Fitting a helical minibinder to a Klebsiella repressor

The site on the metal/formaldehyde-sensitive transcriptional repressor of Klebsiella pneumoniae posed a problem of mixed chemistry. Its helices displayed nonpolar side chains, which favor burial, beside glutamates and arginines, which give up water reluctantly. An 84-residue minibinder had to accommodate both.

Target sequence: MLLTRLKKIQGQSTALEKMLNREHECAEILQQLAAIRGAVNGMMLQVIQGHLTDHVVKEPDETQREADLETVMQVIKSYLK

Starting binder: SELSDDAKDLIKILRDLLEAIVKNPTEEALKKAEGIIKDAEKMAEEFKKKIDEDPNPSEDDIFRLELIEILLKILKEYIKKKRS

Backbone model:
Amino acid sequence: MLLTRLKKIQGQSTALEKMLNREHECAEILQQLAAIRGAVNGMMLQVIQGHLTDHVVKEPDETQREADLETVMQVIKSYLK
Amino acid sequence: SELSDDAKDLIKILRDLLEAIVKNPTEEALKKAEGIIKDAEKMAEEFKKKIDEDPNPSEDDIFRLELIEILLKILKEYIKKKRS
Repeated sequence: MLLTRLKKIQGQSTALEKMLNREHECAEILQQLAAIRGAVNGMMLQVIQGHLTDHVVKEPDETQREADLETVMQVIKSYLK
Repeated sequence: SELSDDAKDLIKILRDLLEAIVKNPTEEALKKAEGIIKDAEKMAEEFKKKIDEDPNPSEDDIFRLELIEILLKILKEYIKKKRS
């Protein structure tokens, strides 16, 4: 799943490179960049959800659960500023 | 923007709530969390409505809404797990 999402981002990046090497309009470059940003954001959300599921919800050890929660919260703290 | 600030505040509330019930999952804390989750779900639906009505919504606000929805899902899954 994550590798499939990464391959999509790689393809989108290659398509952007081809656009830049040929005659293009600003609008099509911006549209491709927006698509890449959305794909990266989707991958980030999948990683965050998977970590919380596997290492917080499913983690039986209380100390490890608290530590793993702190880890993911540091990753998302930029969305609190 | 007011929407951006409201979304960040809700993420902080849900983060703090998850940290609290992970640290101390008493039945009283879990029941209180369910009430907060219901309020947060209503707020998230209002954020979604505002984003859907915007012809050019901020990618950051879209990301924040999706993160809010993930945190709500995780909170509910955790509470269910602790009560089973």

All structures and binding outcomes were computed rather than measured. The binder met the target with its first and third helices. Each mutant carried binder substitutions made in the incumbent, the best design so far, and was compared with it.

The first mutant, K8R/L18Y/E66L/I70N, replaced residues touching target L80, K81, L69, L45 and Q49. It was predicted to bind far less tightly. No reliable pose emerged, although crowding at position 18 or lost nonpolar packing at 70 could have been responsible.

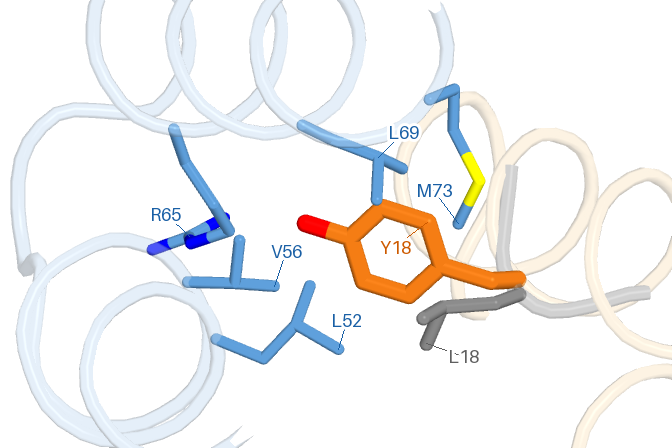
L18Y is overlaid on the earlier pose, with the old side chain gray, the new one orange, and target L52, V56, R65, L69 and M73 blue. These views use one predicted model apiece and draw its polar contacts as dashes; the text goes by what most predictions agree on, which may be fewer bonds.

In V22A/K73R, the valine had rested against target R65, E66 and L69, and the lysine had grazed Q49. Predicted binding was on par with that of the incumbent, which was kept. Binder A22 packed against target R65 and hydrogen-bonded to it through the backbone, while binder R73 and Y78 bonded to target Q49 and R65, respectively. These gains may have offset the lost packing.

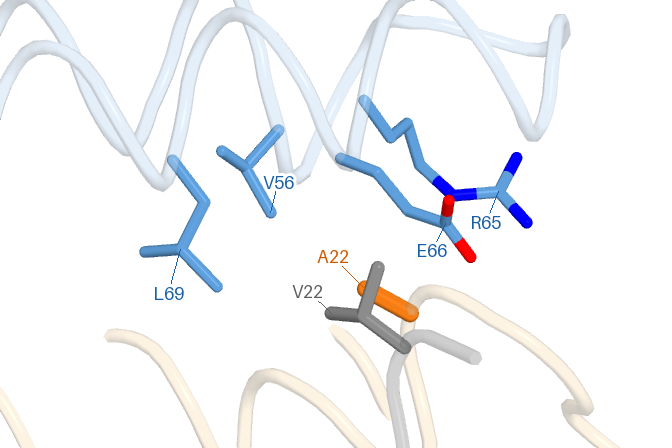
V22A is shown with target V56, R65, E66 and L69.

V22Y/I74M changed the same valine and an isoleucine seated against target L52, T53 and V57. Per the model, it probably impaired recognition severely. The binder could not be placed with confidence, perhaps because these sites suited compact, branched side chains.

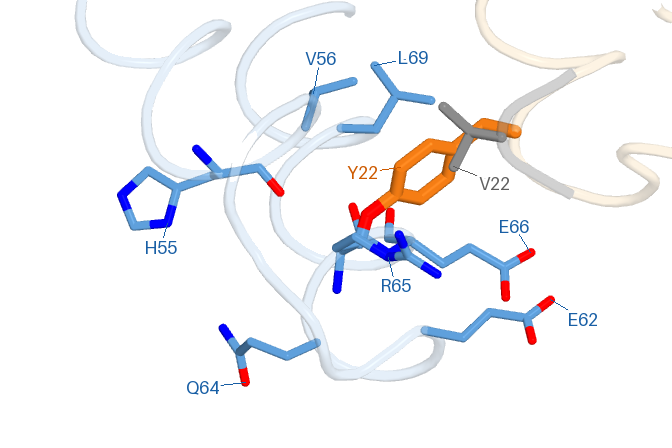
V22Y is shown near target V56, R65, E66 and L69.

I11L/L18Y/K81L altered contacts with target L80, L69 and, marginally, V57. The mutant was expected to bind less tightly. Binder L11 retained target L80, Y18 reached target M73 and hydrogen-bonded to E70, and L81 met target E62, R65 and E66. The pose shifted, however, and binder K8, E19 and V22 lost contacts, possibly to make room for the tyrosine.

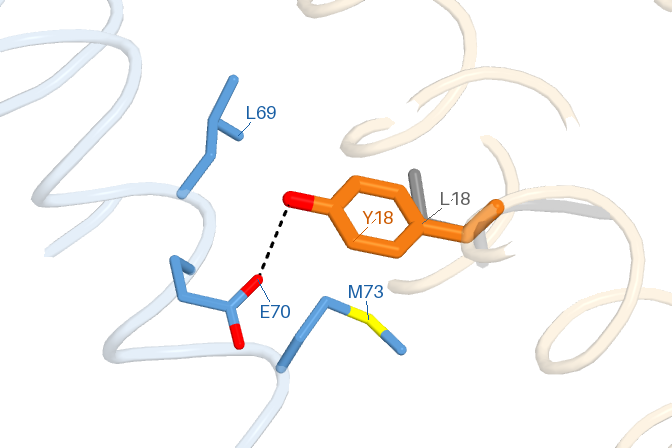
L18Y is shown with target L69, E70 and M73, the old binder overlaid on the new pose.

I70S/E77I/Y78L replaced the isoleucine on target L45 and Q49 and two residues on V57, the tyrosine also touching target R65. Computed binding was far worse than the incumbent's. Binder S70 and I77 scarcely reached their partners, L78 kept only target V57, and I74 lost target T53. Thinner packing along the third helix probably outweighed gains elsewhere.

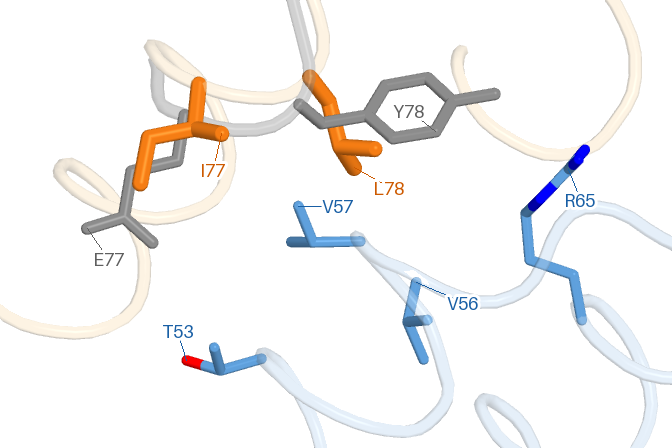
Y78L and E77I are shown with target T53, V56, V57 and R65.

In K38A/E59Q/E77A, the lysine had lacked a steady partner, E59 had touched target R37 and hydrogen-bonded to N41, and E77 had lain on target V57. Per the model, recognition probably remained intact, and the incumbent stayed. Q59 only brushed target R37 and G38, while A77 still reached target V57, suggesting that neither glutamate was essential.

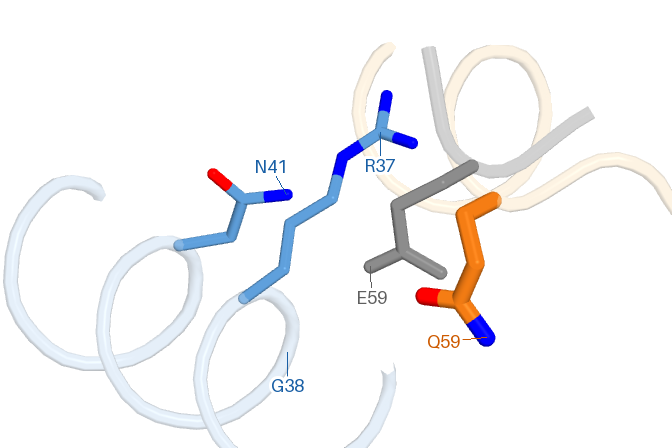
E59Q is shown with target R37, G38 and N41.

E19N/K23E/E59R changed the partners of target L69, E66, R37 and N41. It was predicted to leave binding much weaker. Binder N19 retained target L69, but E23 placed a negative charge beside target E66, and R59 merely grazed target A34. Repulsion at both reversed charges was a plausible cause.

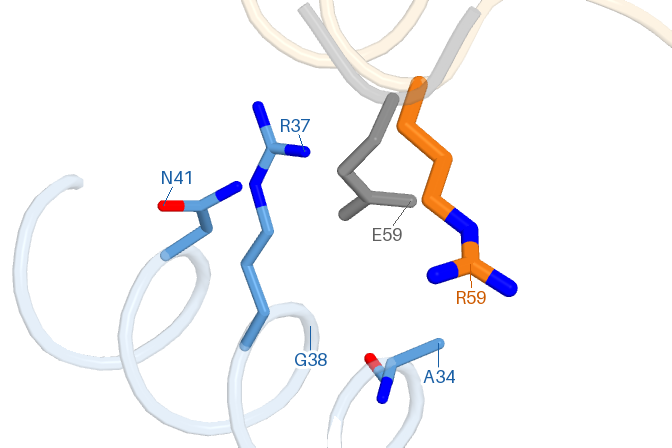
E59R is shown with target A34, R37, G38 and N41.

E77A/K82Q removed the glutamate on target V57 and a lysine close to target R65. Predicted binding was better, and this mutant became the incumbent. The alanine preserved its contact, and the glutamine lightly touched the arginine. Relief of repulsion between positive charges was the likeliest explanation, although K82Q was not tested alone.

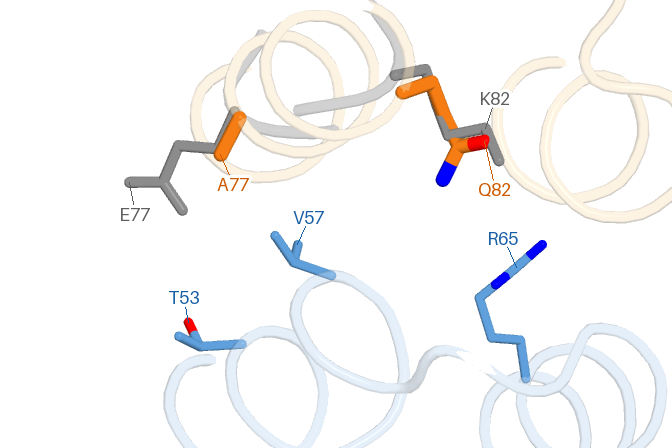
E77A and K82Q are shown with target T53, V57 and R65.

In K8R/I74L/K81R, binder K8 had held target L80 and the backbone of target K81, I74 had spanned target L52, T53 and V57, and binder K81 had grazed that valine. Per the model, recognition probably suffered greatly. R8 bonded instead to the backbone of target L80, L74 lost target T53, and R81 met target K58. Side-chain shape apparently mattered even where charge and polarity were conserved.

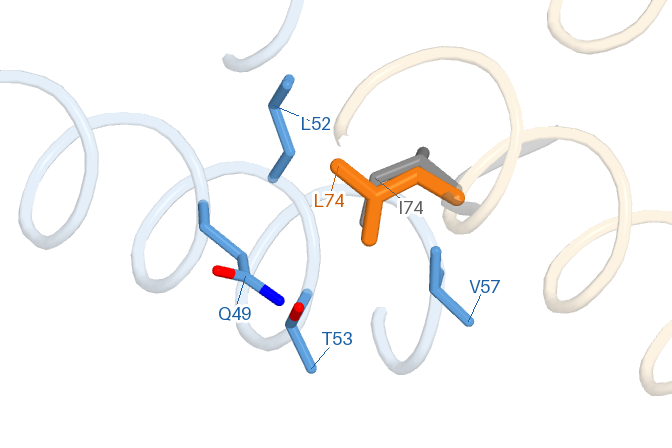
I74L is shown with target Q49, L52, T53 and V57.

V22D/R64A/Q82W replaced the valine on target R65, E66 and L69 and two residues skimming target Y79 and R65. The mutant was expected to bind far less tightly. It gave no dependable pose, but a carboxylate between a leucine and a glutamate would plausibly have been costly.

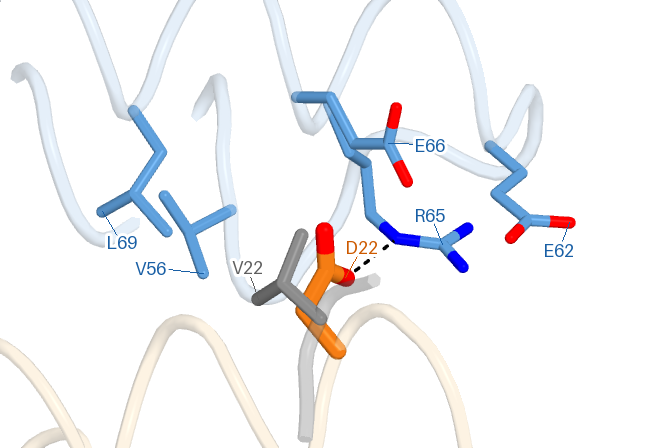
V22D is shown with target V56, E62, R65, E66 and L69.

L18A/E19D/V22A/R64N shortened the side chains around target L69 and one that grazed target Y79. Modelled binding was far worse than the incumbent's. The pose was uncertain. Since an earlier mutant had tolerated V22A, cumulative loss of packing seemed a better explanation than that substitution alone.

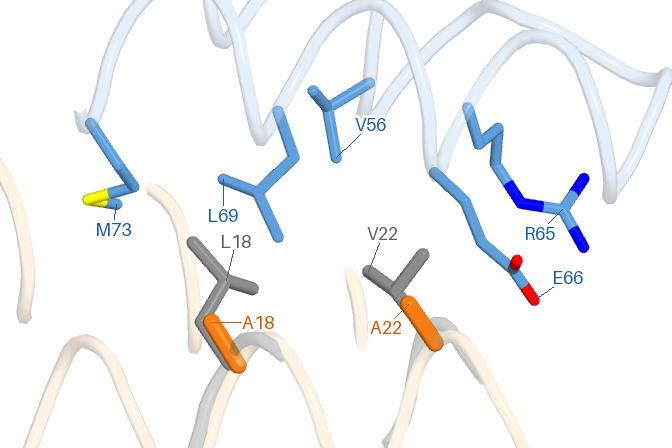
V22A and L18A are overlaid on the earlier pose near target R65, E66, L69 and M73.

In E59N/D60E/L71V/K81W, E59 had engaged target R37 and N41, D60 had formed a salt bridge with that arginine, and the others had brushed target L52, M73 and V57. Per the model, the substitutions probably impaired recognition severely. Without a trustworthy pose, the contacts could not identify a cause.

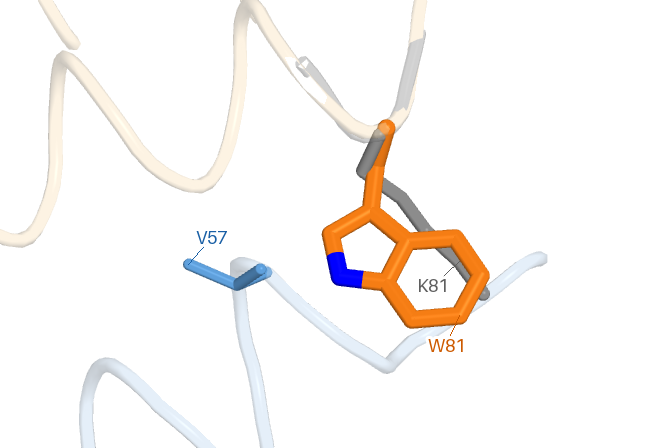
K81W is overlaid on the earlier pose beside target V57.

R15K/E59M/Y78F changed residues lying against target M73, R37, N41 and V57. The mutant was predicted to bind more tightly and became the incumbent. Binder K15 touched target M73 and the like-charged K77, M59 lay along target A34, R37 and G38, and F78 covered target V57 and R65. Binder L18 also gained target M73. Broader packing probably helped, but no substitution could be singled out.

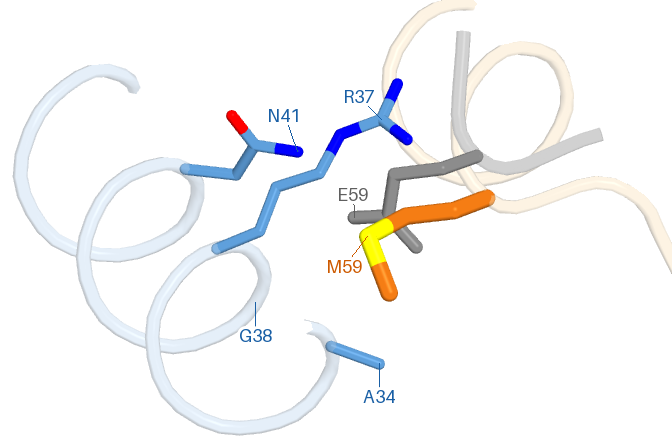
E59M is shown with target A34, R37, G38 and N41.

In I11L/E19R/L30F/E66K, I11 had touched target L80, E19 target L69 and M73, and binder E66 target L45, while L30 had no steady partner. Computed binding was better than the incumbent's, and all four substitutions were carried forward. L11 spread across target I76, Y79 and L80, and R19 formed a salt bridge with target E70. K66 kept its contact, and F30 made no lasting one. Wider nonpolar contact and the exchange of repulsion for attraction at position 19 may both have contributed.

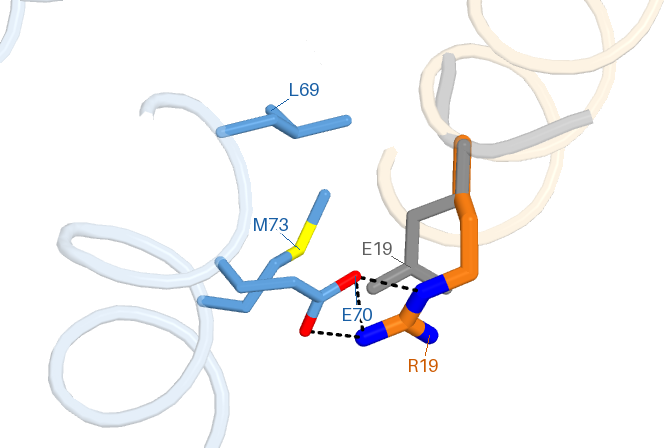
E19R is shown with target L69, E70 and M73.

M59E/A77E restored two glutamates at positions touching target R37 and V57. Per the model, it probably left recognition intact, and the incumbent was retained. E59 regained its hydrogen bond to target N41, perhaps compensating for packing lost elsewhere on target M44 and T53.

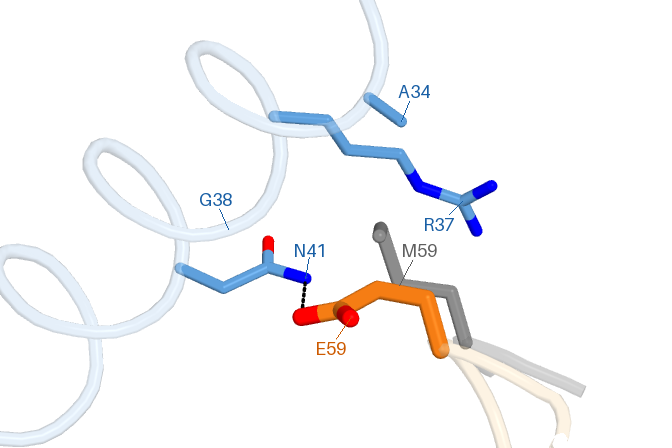
M59E is shown with target A34, R37, G38 and N41.

In M59L/R64P/L67V/A77S, R64 had hydrogen-bonded to the backbone of target Y79, L67 had covered target L45, I48 and I76, and the others had touched target R37 and V57. The mutant was expected to bind less tightly. L59 and S77 kept their partners, but P64 met target L80 instead, V67 reached only target I76 and L80, and F63 lost target Y79. Proline's lack of a hydrogen-bond donor, its strain on a helix and valine's shorter reach were all possible causes.

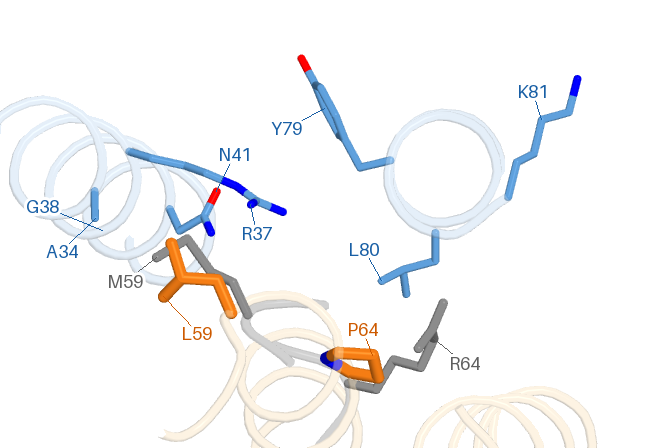
M59L and R64P are shown near target R37, G38, Y79 and L80.

F63Y/R64K altered that arginine and a ring nestled among target N41, M44, L45 and Y79. Predicted binding was worse than the incumbent's. Y63 kept only target N41 and L45, and K64 lost the backbone bond and just reached target L80. The added hydroxyl may have fitted poorly, and lysine may have lacked arginine's reach.

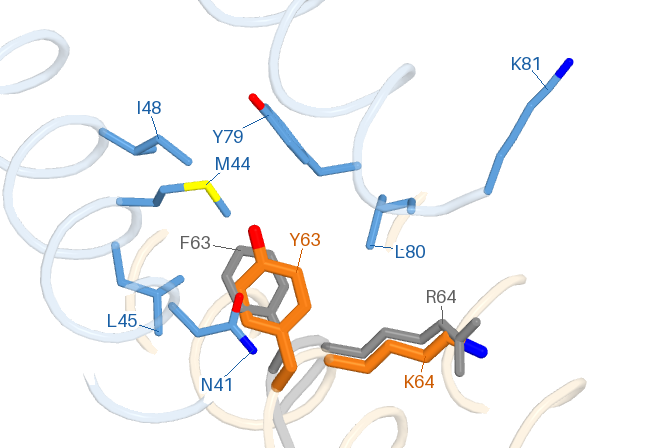
F63Y and R64K are shown near target N41, M44, L45, Y79 and L80.

The best design thus carried I11L/R15K/E19R/L30F/E59M/E66K/E77A/Y78F/K82Q. Its interface was modelled with confidence, and its predicted binding was far better than that of the starting binder.

Final binder: SELSDDAKDLLKILKDLLRAIVKNPTEEAFKKAEGIIKDAEKMAEEFKKKIDEDPNPSMDDIFRLKLIEILLKILKAFIKKQRS

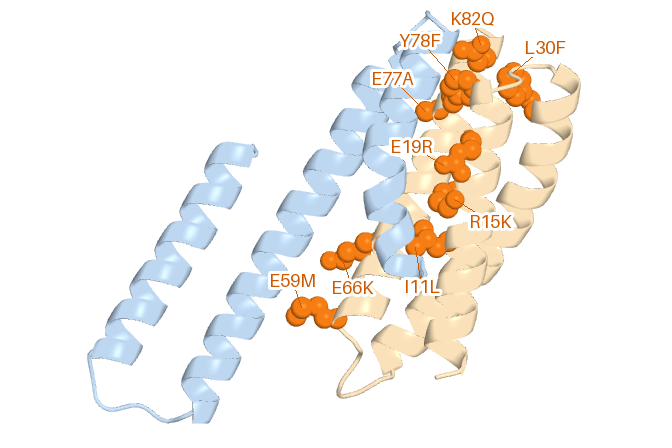
The final complex is shown with the target pale blue, the binder pale orange and the substituted side chains as orange spheres.

The predictions favored a closely fitted nonpolar core. On the binder's third helix, F63, L67, I70, I74 and F78 covered the target from N41 to R65. On the first, L11 met target I76, Y79 and L80, while L18 and a compact residue at 22 lay near target L69. Around this core they favored complementary charges, with binder R19 facing target E70, K23 facing target E66 and D60 facing target R37, along with binder R64 for a backbone hydrogen bond and a neutral glutamine at 82. Binder position 59 accepted methionine, glutamate or glutamine, and 77 accepted alanine or glutamate. Though inferred from combined substitutions, the changes to avoid were tyrosine at 18, 22 or 63, an acid at 22 or 23, small polar residues at 70, proline at 64, reshaping of I74 and wholesale trimming around target L69.